Substitutions in an antibody Fv against a galactitol-specific IIB component

The surface covered by this antibody Fv centred on an acidic stretch of the target, where a helix ran through a loop into a strand and leucines lay among the carboxylates. Beside it sat the target's N-terminus and the end of its C-terminal helix. The target was the galactitol-specific IIB component of a phosphotransferase system from Bacillota. None of these antibodies was made or assayed, so all structures and binding effects are predictions.

Target sequence: MKILTVCGAGQGTSLLLKMNIQEIADELDLDVEVDNTSISTAKTANADLILAGEYHAENAEELEKPVITVEDFMDKEEIKHKLEEFLKKGE

Starting Fv: VH: EVQLVESGGGVVQPGGSLRLSCAVSGFTPINHWTHWVRQAPGKGLDWVSLIKADSGKTYYADSVKGRFTISRDSSKNSLYLQMNSLRTEDTALYYCAKSILLESPDGLSSALIWGQGTMVTVSS VL: DIQMTQSPSSLSASVGDRVTITCRASQSISSDLNWYQQKPGKAPKLLIYVASTLYSGVPSRFSGSGSGTDFTLTISSLQPEDFATYYCQQKDNIPRTFGPGTKVDIK

Predicted starting complex, target first:
């Protein structure tokens, strides 16, 4: 499963978000690949899921892909809960 | 329902090679890890290898590292284990096992479902 | 690698007995522990996941408890069909290591 993150911060936040997603996926034995990108690149990228900050949520409809809006990229429990809700729908 | 069927087991001499296959049916769109686990006669379960198909990343037990290679063919929904430089201690029933997603009161978790195994005997 | 141990390695009990099997991890695994039952000549089957949650279709005489390093599988009233070997497996880290198993024989 390919996950793209769209994050406005652009610093260590992108790396922490990727690490948190990968850790959650490993807890579930999920096969994921996580990359950070821009909203414009995400429109044409091959991905199964987009995690975006609230700043980018309004443009999410153009992506034609499932989008999770993340309020706090530092909050692993928020990310875990939202990923679990998505995975329940995919099963 | 997900089902797993192993094949390719047999009898080989020490130093020989075998290639095991696992056919996976009832595959879900969300890809979960697939493992090889072995069991020597009268012994316990011994984890061997896993592959993360999308990343291509592979993991091996120390006892088989450098001798065994796990791979996947997504077009055939199949898992493989290439076993080289086989030793008598590699004699075991080899299971293919796939993770499934399960609900619990505290969120999601995963557990293994198993095939019936294919027997590998390494003897002179 | 996380080492898993089980106690006892084997036991004999009568139908109706309460059976307790323990599993210990070499470091904390939170509640990331699954229990499998293996009958002779058969593949392992899931009994319990996340330490204490019963898998669908498993009889209520089975229960699991524990967190951290110490875990317990209990059979409240042993039945003839419970004659099997029981394995714990940790899911906290790679490799996903197994306990050595506990063989349950009926007297």
């Amino acid at each position: 499963m390919k996950i793209l993150t769209v994050c406005g911060a652009g610093q260590g936040t992108s790396l922490l978000l990727k690490m948190n997603i990968q850790e959650i996926a490993d807890e579930l034995d999920l096969d994921v690949e996580v990359d950070n990108t821009s909203i414009s690149t995400a429109k044409t990228a091959n991905a199964d899921l987009i995690l975006a900050g609230e700043y980018h949520a309004e443009n999410a409809e153009e992506l034609e892909k499932p989008v999770i809006t993340v309020e706090d990229f530092m909050d692993k429990e928020e990310i875990k809960h939202k990923l679990e809700e998505f995975l329940k729908k995919g099963e | 329902e997900v089902q797993l069927v192993e094949s390719g087991g047999g009898v080989v001499q020490p130093g020989g090679s075998l290639r095991l296959s696992c056919a996976v049916s009832g595959f879900t769109p969300i890809n979960h890890w697939t493992h090889w686990v072995r069991q020597a006669p009268g012994k316990g379960l011994d984890w061997v290898s896993l592959i993360k198909a999308d990343s291509g990343k592979t993991y091996y037990a120390d006892s088989v590292k450098g001798r065994f290679t796990i791979s996947r063919d997504s077009s055939k929904n199949s898992l493989y284990l290439q076993m080289n430089s086989l030793r008598t201690e590699d004699t075991a029933l080899y299971y293919c096992a796939k993770s499934i997603l399960l609900e619990s009161p505290d969120g999601l978790s995963s557990a293994l479902i198993w095939g019936q195994g294919t027997m590998v005997t390494v003897s002179s | 690698d996380i080492q898993m141990t089980q106690s006892p390695s084997s036991l004999s009990a009568s139908v109706g007995d309460r059976v307790t099997i323990t599993c210990r991890a070499s470091q904390s695994i939170s509640s990331d522990l699954n229990w499998y039952q293996q009958k002779p000549g058969k593949a392992p089957k899931l009994l319990i996941y996340v330490a204490s949650t019963l898998y669908s279709g498993v009889p209520s005489r089975f229960s699991g408890s524990g967190s951290g390093t110490d875990f317990t599988l209990t059979i409240s009233s042993l039945q003839p069909e419970d004659f099997a070997t029981y394995y714990c497996q940790q899911k906290d880290n790679i490799p996903r290591t197994f306990g050595p198993g506990t063989k349950v024989d009926i007297k």

Numbering runs sequentially along each chain, without an antibody scheme. Each mutant was built on the best design so far, called the template.

The first mutant had lysine in place of heavy-chain Pro29, a CDR-H1 residue that only grazed target Gly90. Next to the template, it was predicted to bind far worse. No reliable bound arrangement emerged, so contacts could not explain the loss. Proline restricts the backbone and may have held the loop in a useful shape.

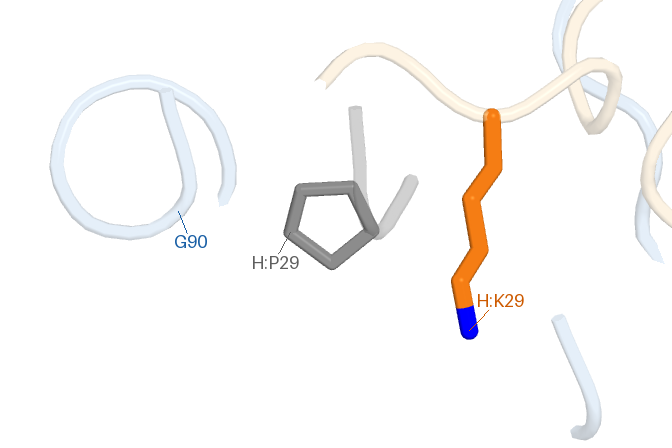
Lysine in place of heavy-chain Pro29, overlaid on the template's pose near target Gly90, with the old side chain gray, the new one orange and the target blue. Here and below, any dashes link polar atoms that lie close in one sampled model; the text counts only contacts that most of the models share.

Next came phenylalanine in place of heavy-chain Leu101, which rested against target Leu28 and Glu91 from CDR-H3. This substitution likely disfavored complex formation strongly. The model could not place the mutant with confidence. Both side chains are hydrophobic, so the rigid, larger ring may simply have been a poor fit.

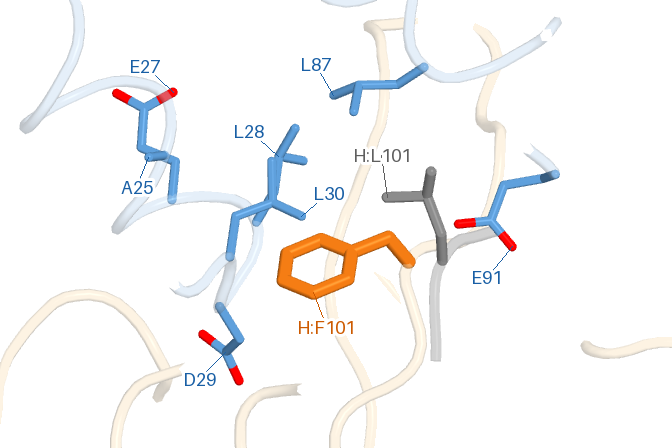
Phenylalanine in place of heavy-chain Leu101, overlaid on the template's pose near target Leu28, Leu87 and Glu91.

Isoleucine in place of heavy-chain Glu103 changed a CDR-H3 residue that lightly touched target Lys88. Given this substitution, the model expected diminished binding. The isoleucine found no lasting contact, while heavy-chain Asp54 lost its hydrogen bond to the target Met1 backbone and settled against target Val32 and Glu33. The glutamate may have supplied a loose attraction to the lysine.

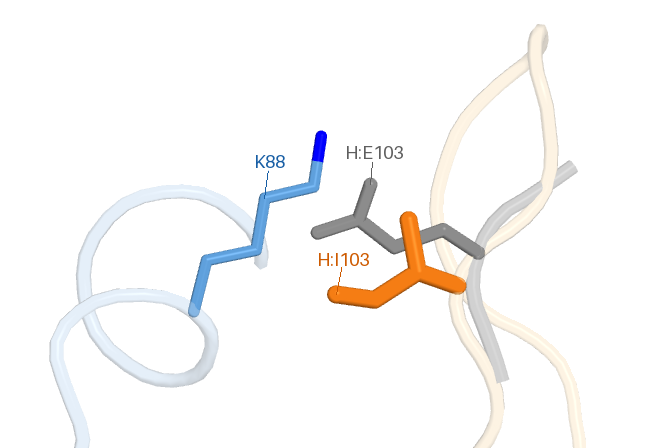
Isoleucine in place of heavy-chain Glu103, beside target Lys88.

A double mutant combined leucine in place of heavy-chain Ile30 with glutamate in place of heavy-chain Ala53. The isoleucine, in CDR-H1, lay against target Leu30 and Leu87, and the alanine, in CDR-H2, hydrogen-bonded through its backbone to target Asp31. Predicted binding was far worse than the template's, with no dependable pose. Repulsion between the glutamate and target Asp31 was a plausible cause, but neither substitution was examined alone.

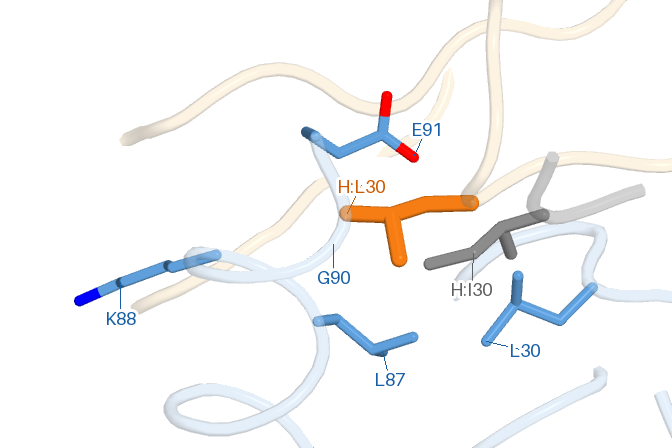
Leucine in place of heavy-chain Ile30, overlaid on the template's pose near target Leu30 and Leu87.

In CDR-H3, alanine in place of heavy-chain Leu108 came with leucine in place of heavy-chain Ser110. The original leucine touched target Leu28, Glu84, Leu87 and Lys88 and made a backbone hydrogen bond to that glutamate, while the serine touched target Leu28. Together, the substitutions likely hindered complex formation severely. The binding geometry became uncertain. Lost hydrophobic packing, crowding at the serine's site, or both could have been responsible.

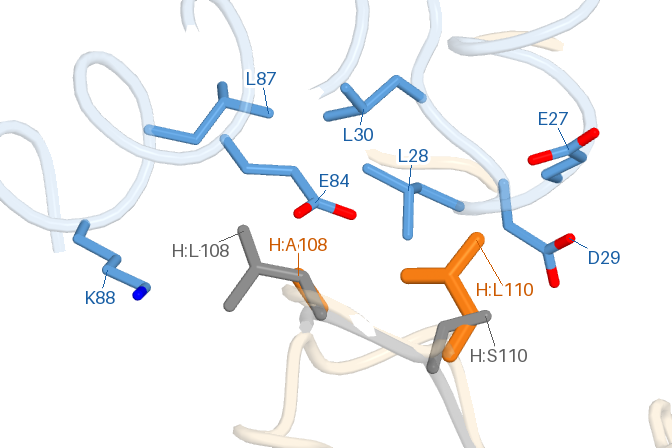
Alanine in place of heavy-chain Leu108 and leucine in place of heavy-chain Ser110, overlaid on the template's pose near target Leu28, Glu84 and Leu87.

Still on the starting design, CDR-H2 received tyrosine in place of heavy-chain Asp54 and leucine in place of heavy-chain Ser55. The aspartate hydrogen-bonded to the target Met1 backbone and, through its own backbone, to target Asp31, leaving like charges close together. The serine just brushed target Asp31. With this pair, the model expected improved binding, and the mutant became the template.

The tyrosine kept those hydrogen bonds and lay across target Met1, Asp31, Val32 and Glu33. The leucine made only glancing contacts, and heavy-chain Arg72 gained a salt bridge to target Asp31. Relief of repulsion and broader packing probably helped, although this mutant did not separate the substitutions' contributions.

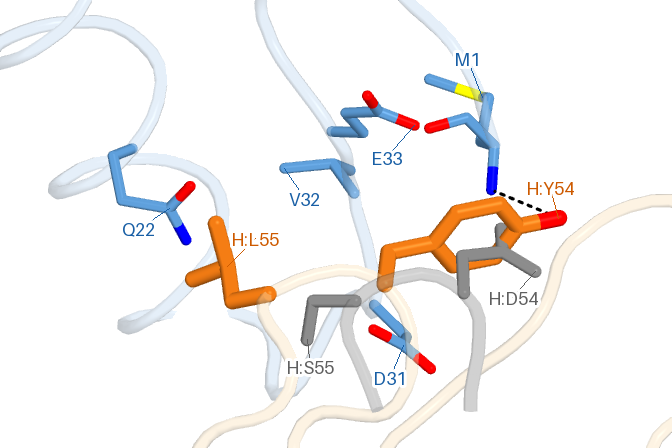
Tyrosine in place of heavy-chain Asp54 and leucine in place of heavy-chain Ser55, with target Met1, Gln22, Asp31, Val32 and Glu33.

Arginine in place of heavy-chain Tyr54 then exchanged the ring covering target Met1 and Asp31 through Glu33 for a positive charge. Relative to the template, this mutant was predicted to bind far worse. It yielded no trustworthy pose. Despite the nearby acids, a flexible cation was apparently no substitute for the ring's packing.

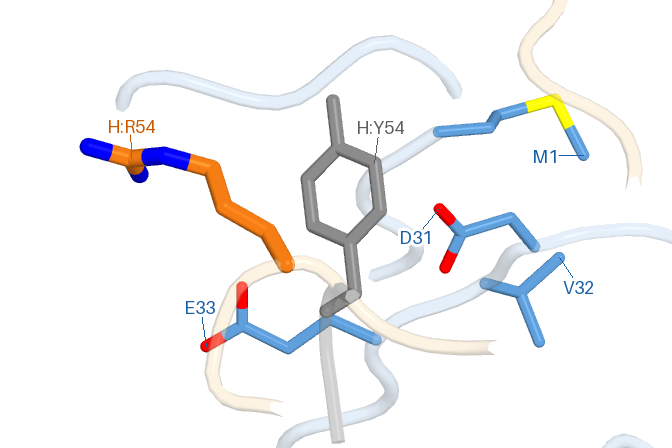
Arginine in place of heavy-chain Tyr54, with target Met1, Asp31, Val32 and Glu33.

Another mutant carried tyrosine in place of heavy-chain Ile30, which in this template packed only against target Leu87. The substitution likely favored complex formation and was carried forward. The tyrosine reached target Met1, Leu30, Leu87, Gly90 and Glu91 and hydrogen-bonded to the backbones of target Leu87 and Gly90. Heavy-chain Pro29 also closed onto target Gly90. Fuller coverage of the helix end seemingly outweighed the loss of the heavy-chain Arg72 salt bridge and of the contact between heavy-chain Tyr54 and target Val32.

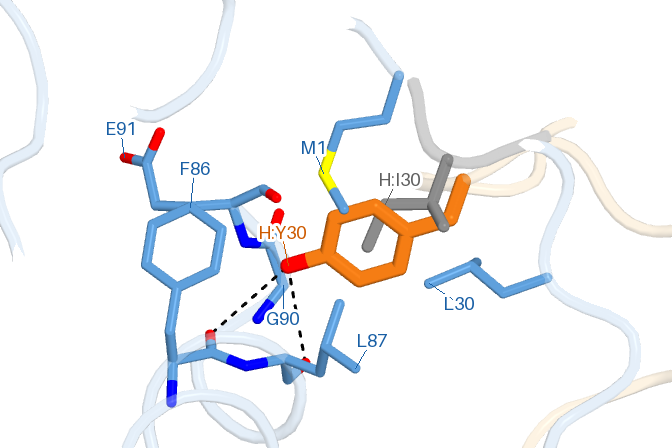
Tyrosine in place of heavy-chain Ile30, with target Met1, Leu30, Leu87 and Gly90.

Histidine in place of heavy-chain Tyr30 put a different ring at that spot between the target's termini. Given histidine, the expected binding was greatly diminished. It merely skimmed target Leu30. Light-chain Lys91 lost a salt bridge to target Asp29, and heavy-chain Ser110 traded a hydrogen bond to the target Leu28 backbone for contact with target Asp29. Histidine was probably too small and polar for this largely hydrophobic patch.

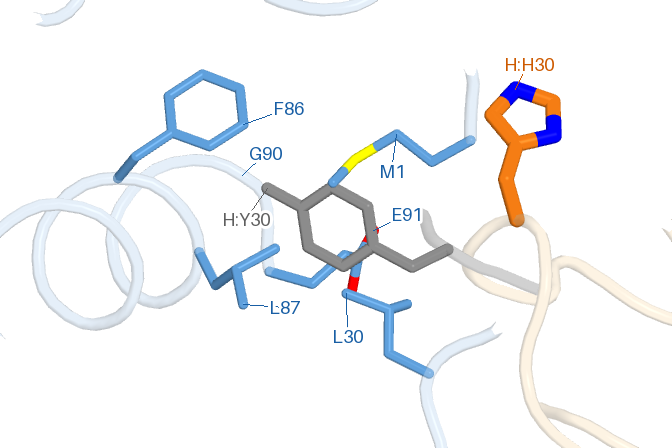
Histidine in place of heavy-chain Tyr30, with target Met1, Leu30, Phe86 and Leu87.

In CDR-L3, asparagine went in place of light-chain Arg96, which formed a salt bridge with target Asp29 and a hydrogen bond to the target Asp26 backbone. Compared with the template, the mutant bound worse in the model. Asparagine, short and neutral, made no persistent target contact. Heavy-chain Ser110 switched its hydrogen bond to target Asp29 and heavy-chain Tyr30 picked up target Phe86, but these shifts apparently could not replace the arginine's reach and charge.

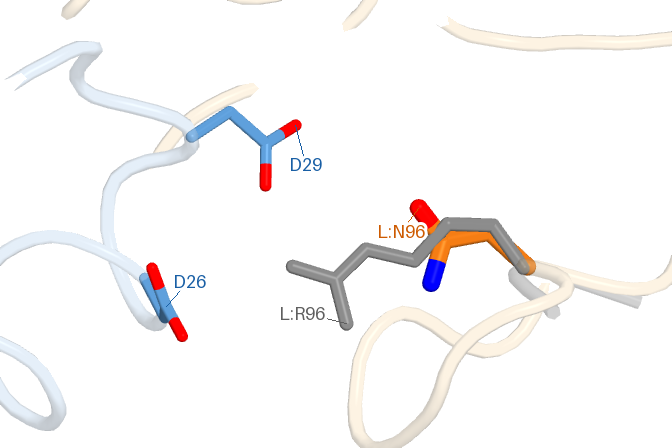
Asparagine in place of light-chain Arg96, with target Asp26 and Asp29.

Isoleucine in place of heavy-chain Gly107 added a side chain where CDR-H3 passed lightly over target Glu84 and Lys88. This likely disfavored complex formation by a wide margin. The isoleucine hardly engaged target Glu84, and neighbouring heavy-chain Leu108 lost its backbone hydrogen bond to that residue. The loop may have needed a conformation that glycine adopts easily and a beta-branched residue resists.

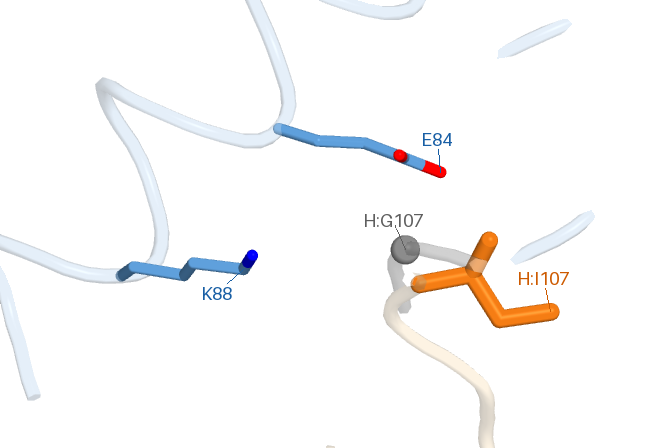
Isoleucine in place of heavy-chain Gly107, with target Glu84 and Lys88.

Arginine in place of heavy-chain Tyr54 came up again, now alongside heavy-chain Tyr30. Here the outgoing tyrosine touched target Met1, Asp31 and Glu33, with a backbone hydrogen bond to the aspartate. The model expected sharply diminished binding. Arginine retained the contacts with target Met1 and Asp31 and formed a salt bridge with target Glu33, while light-chain Lys91 lost its bridge to target Asp29. The new ion pair, which would compete with hydration, was presumably worth less than the aromatic packing.

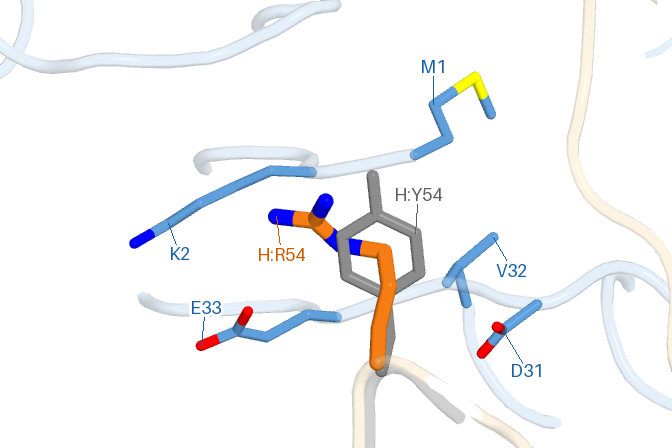
Arginine in place of heavy-chain Tyr54, with target Met1, Lys2, Asp31 and Glu33.

Asparagine in place of heavy-chain Tyr54 offered a neutral amide to the same target residues, Met1, Asp31 and Glu33. Next to the template, its computed binding was far worse. The asparagine held no stable contact, heavy-chain Tyr30 and Ser110 lost hydrogen bonds to the target backbone, and the light-chain Lys91 salt bridge disappeared. This suggested that avoiding negative charge was not enough, and that the ring helped seat the wider interface.

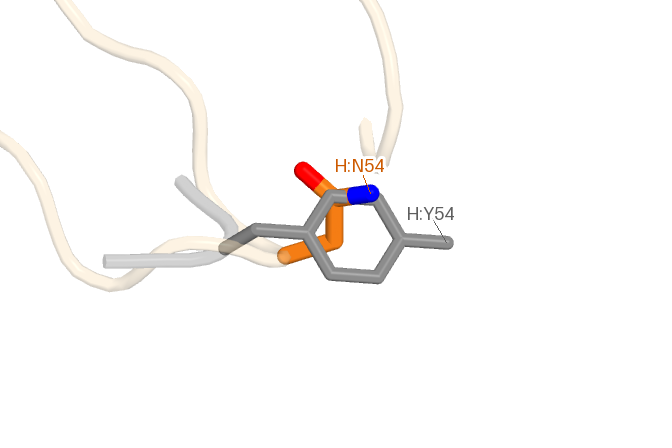
Asparagine in place of heavy-chain Tyr54, with the template overlaid on the mutant's pose.

Back in CDR-H1, leucine went in place of heavy-chain His32, which sat against target Asp29 and Leu30. The substitution likely promoted complex formation, and this mutant became the template. Leucine touched the same residues. Elsewhere, heavy-chain His35 gained a hydrogen bond to target Asp29, and heavy-chain Tyr54 regained its bond to the target Met1 backbone and its contact with target Val32, though heavy-chain Tyr30 left target Leu30. A nonpolar side chain may have suited that target leucine better and let neighbouring residues settle.

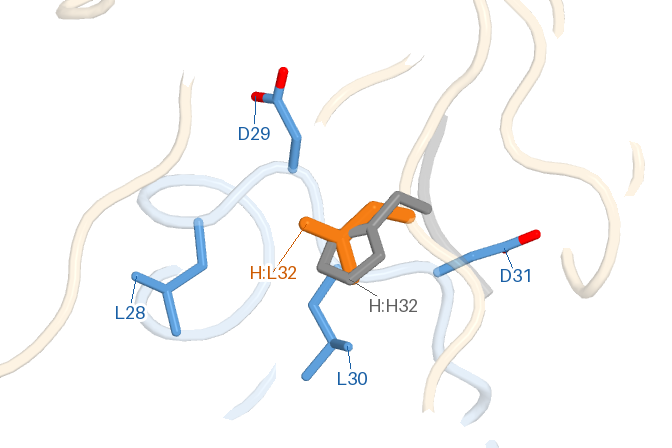
Leucine in place of heavy-chain His32, with target Leu28 through Asp31.

Lysine in place of heavy-chain Asp106 was paired with arginine in place of light-chain Lys91. The aspartate, in CDR-H3, scarcely met target Glu84, while the original lysine, in CDR-L3, bridged to target Asp29. Given both substitutions, the model expected essentially unaltered binding, so the template was kept. The new lysine had no steady partner, and the arginine preserved the bridge and added a hydrogen bond to the target Glu27 backbone. Heavy-chain Leu108 lost its bond to target Glu84 and heavy-chain Ser110 its packing against target Leu28, so gains and losses may have cancelled.

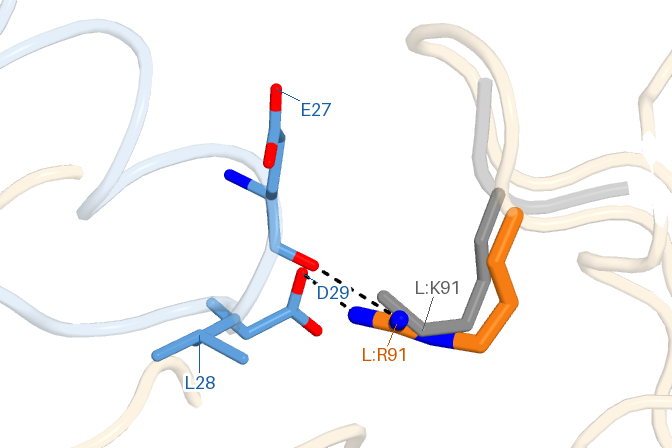
Arginine in place of light-chain Lys91, with target Glu27, Leu28 and Asp29.

Phenylalanine in place of heavy-chain Tyr30 removed the hydroxyl from a residue that touched target Met1, Phe86, Leu87 and Gly90 and hydrogen-bonded to the backbone of all but the methionine. The mutant was predicted to bind about as well as the template, which stayed unchanged. Phenylalanine kept the packing without the hydrogen bonds, implying that the large hydrophobic ring supplied most of the benefit.

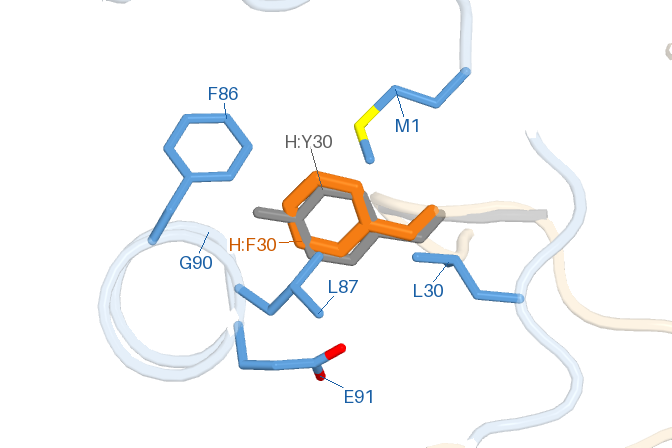
Phenylalanine in place of heavy-chain Tyr30, with target Met1, Phe86, Leu87 and Gly90.

The best design overall carried heavy-chain Tyr30, Leu32, Tyr54 and Leu55 with the original light chain. It was predicted to bind far better than the start, through a confidently modelled interface.

Final Fv: VH: EVQLVESGGGVVQPGGSLRLSCAVSGFTPYNLWTHWVRQAPGKGLDWVSLIKAYLGKTYYADSVKGRFTISRDSSKNSLYLQMNSLRTEDTALYYCAKSILLESPDGLSSALIWGQGTMVTVSS VL: DIQMTQSPSSLSASVGDRVTITCRASQSISSDLNWYQQKPGKAPKLLIYVASTLYSGVPSRFSGSGSGTDFTLTISSLQPEDFATYYCQQKDNIPRTFGPGTKVDIK

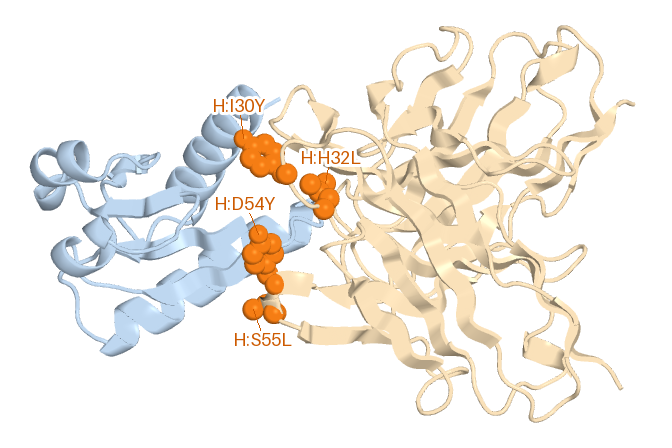
The whole final complex, with the target pale blue, the Fv pale orange and the side chains that differ from the start as orange spheres.

For this target, the predictions favored large aromatic side chains on either side of its Met1: tyrosine or phenylalanine at heavy-chain position 30, against the C-terminal helix, and tyrosine at heavy-chain position 54, over target Asp31 to Glu33. They preferred leucine to histidine at heavy-chain position 32, while the value of heavy-chain Leu55 was never isolated. Positive charge suited target Asp29, supplied by light-chain Arg96 and by lysine, or apparently arginine, at light-chain position 91. Heavy-chain Leu101 and Leu108 covered target Leu28. Heavy-chain Asn31, Trp33, Lys52 and Ser99 also held the acidic stretch but were never varied.

The predictions argued against histidine at heavy-chain position 30, arginine or asparagine at 54, phenylalanine at 101 and isoleucine at 103. They also favored keeping heavy-chain Pro29 and Gly107, which touched little of the target but may have shaped the loops that gripped it.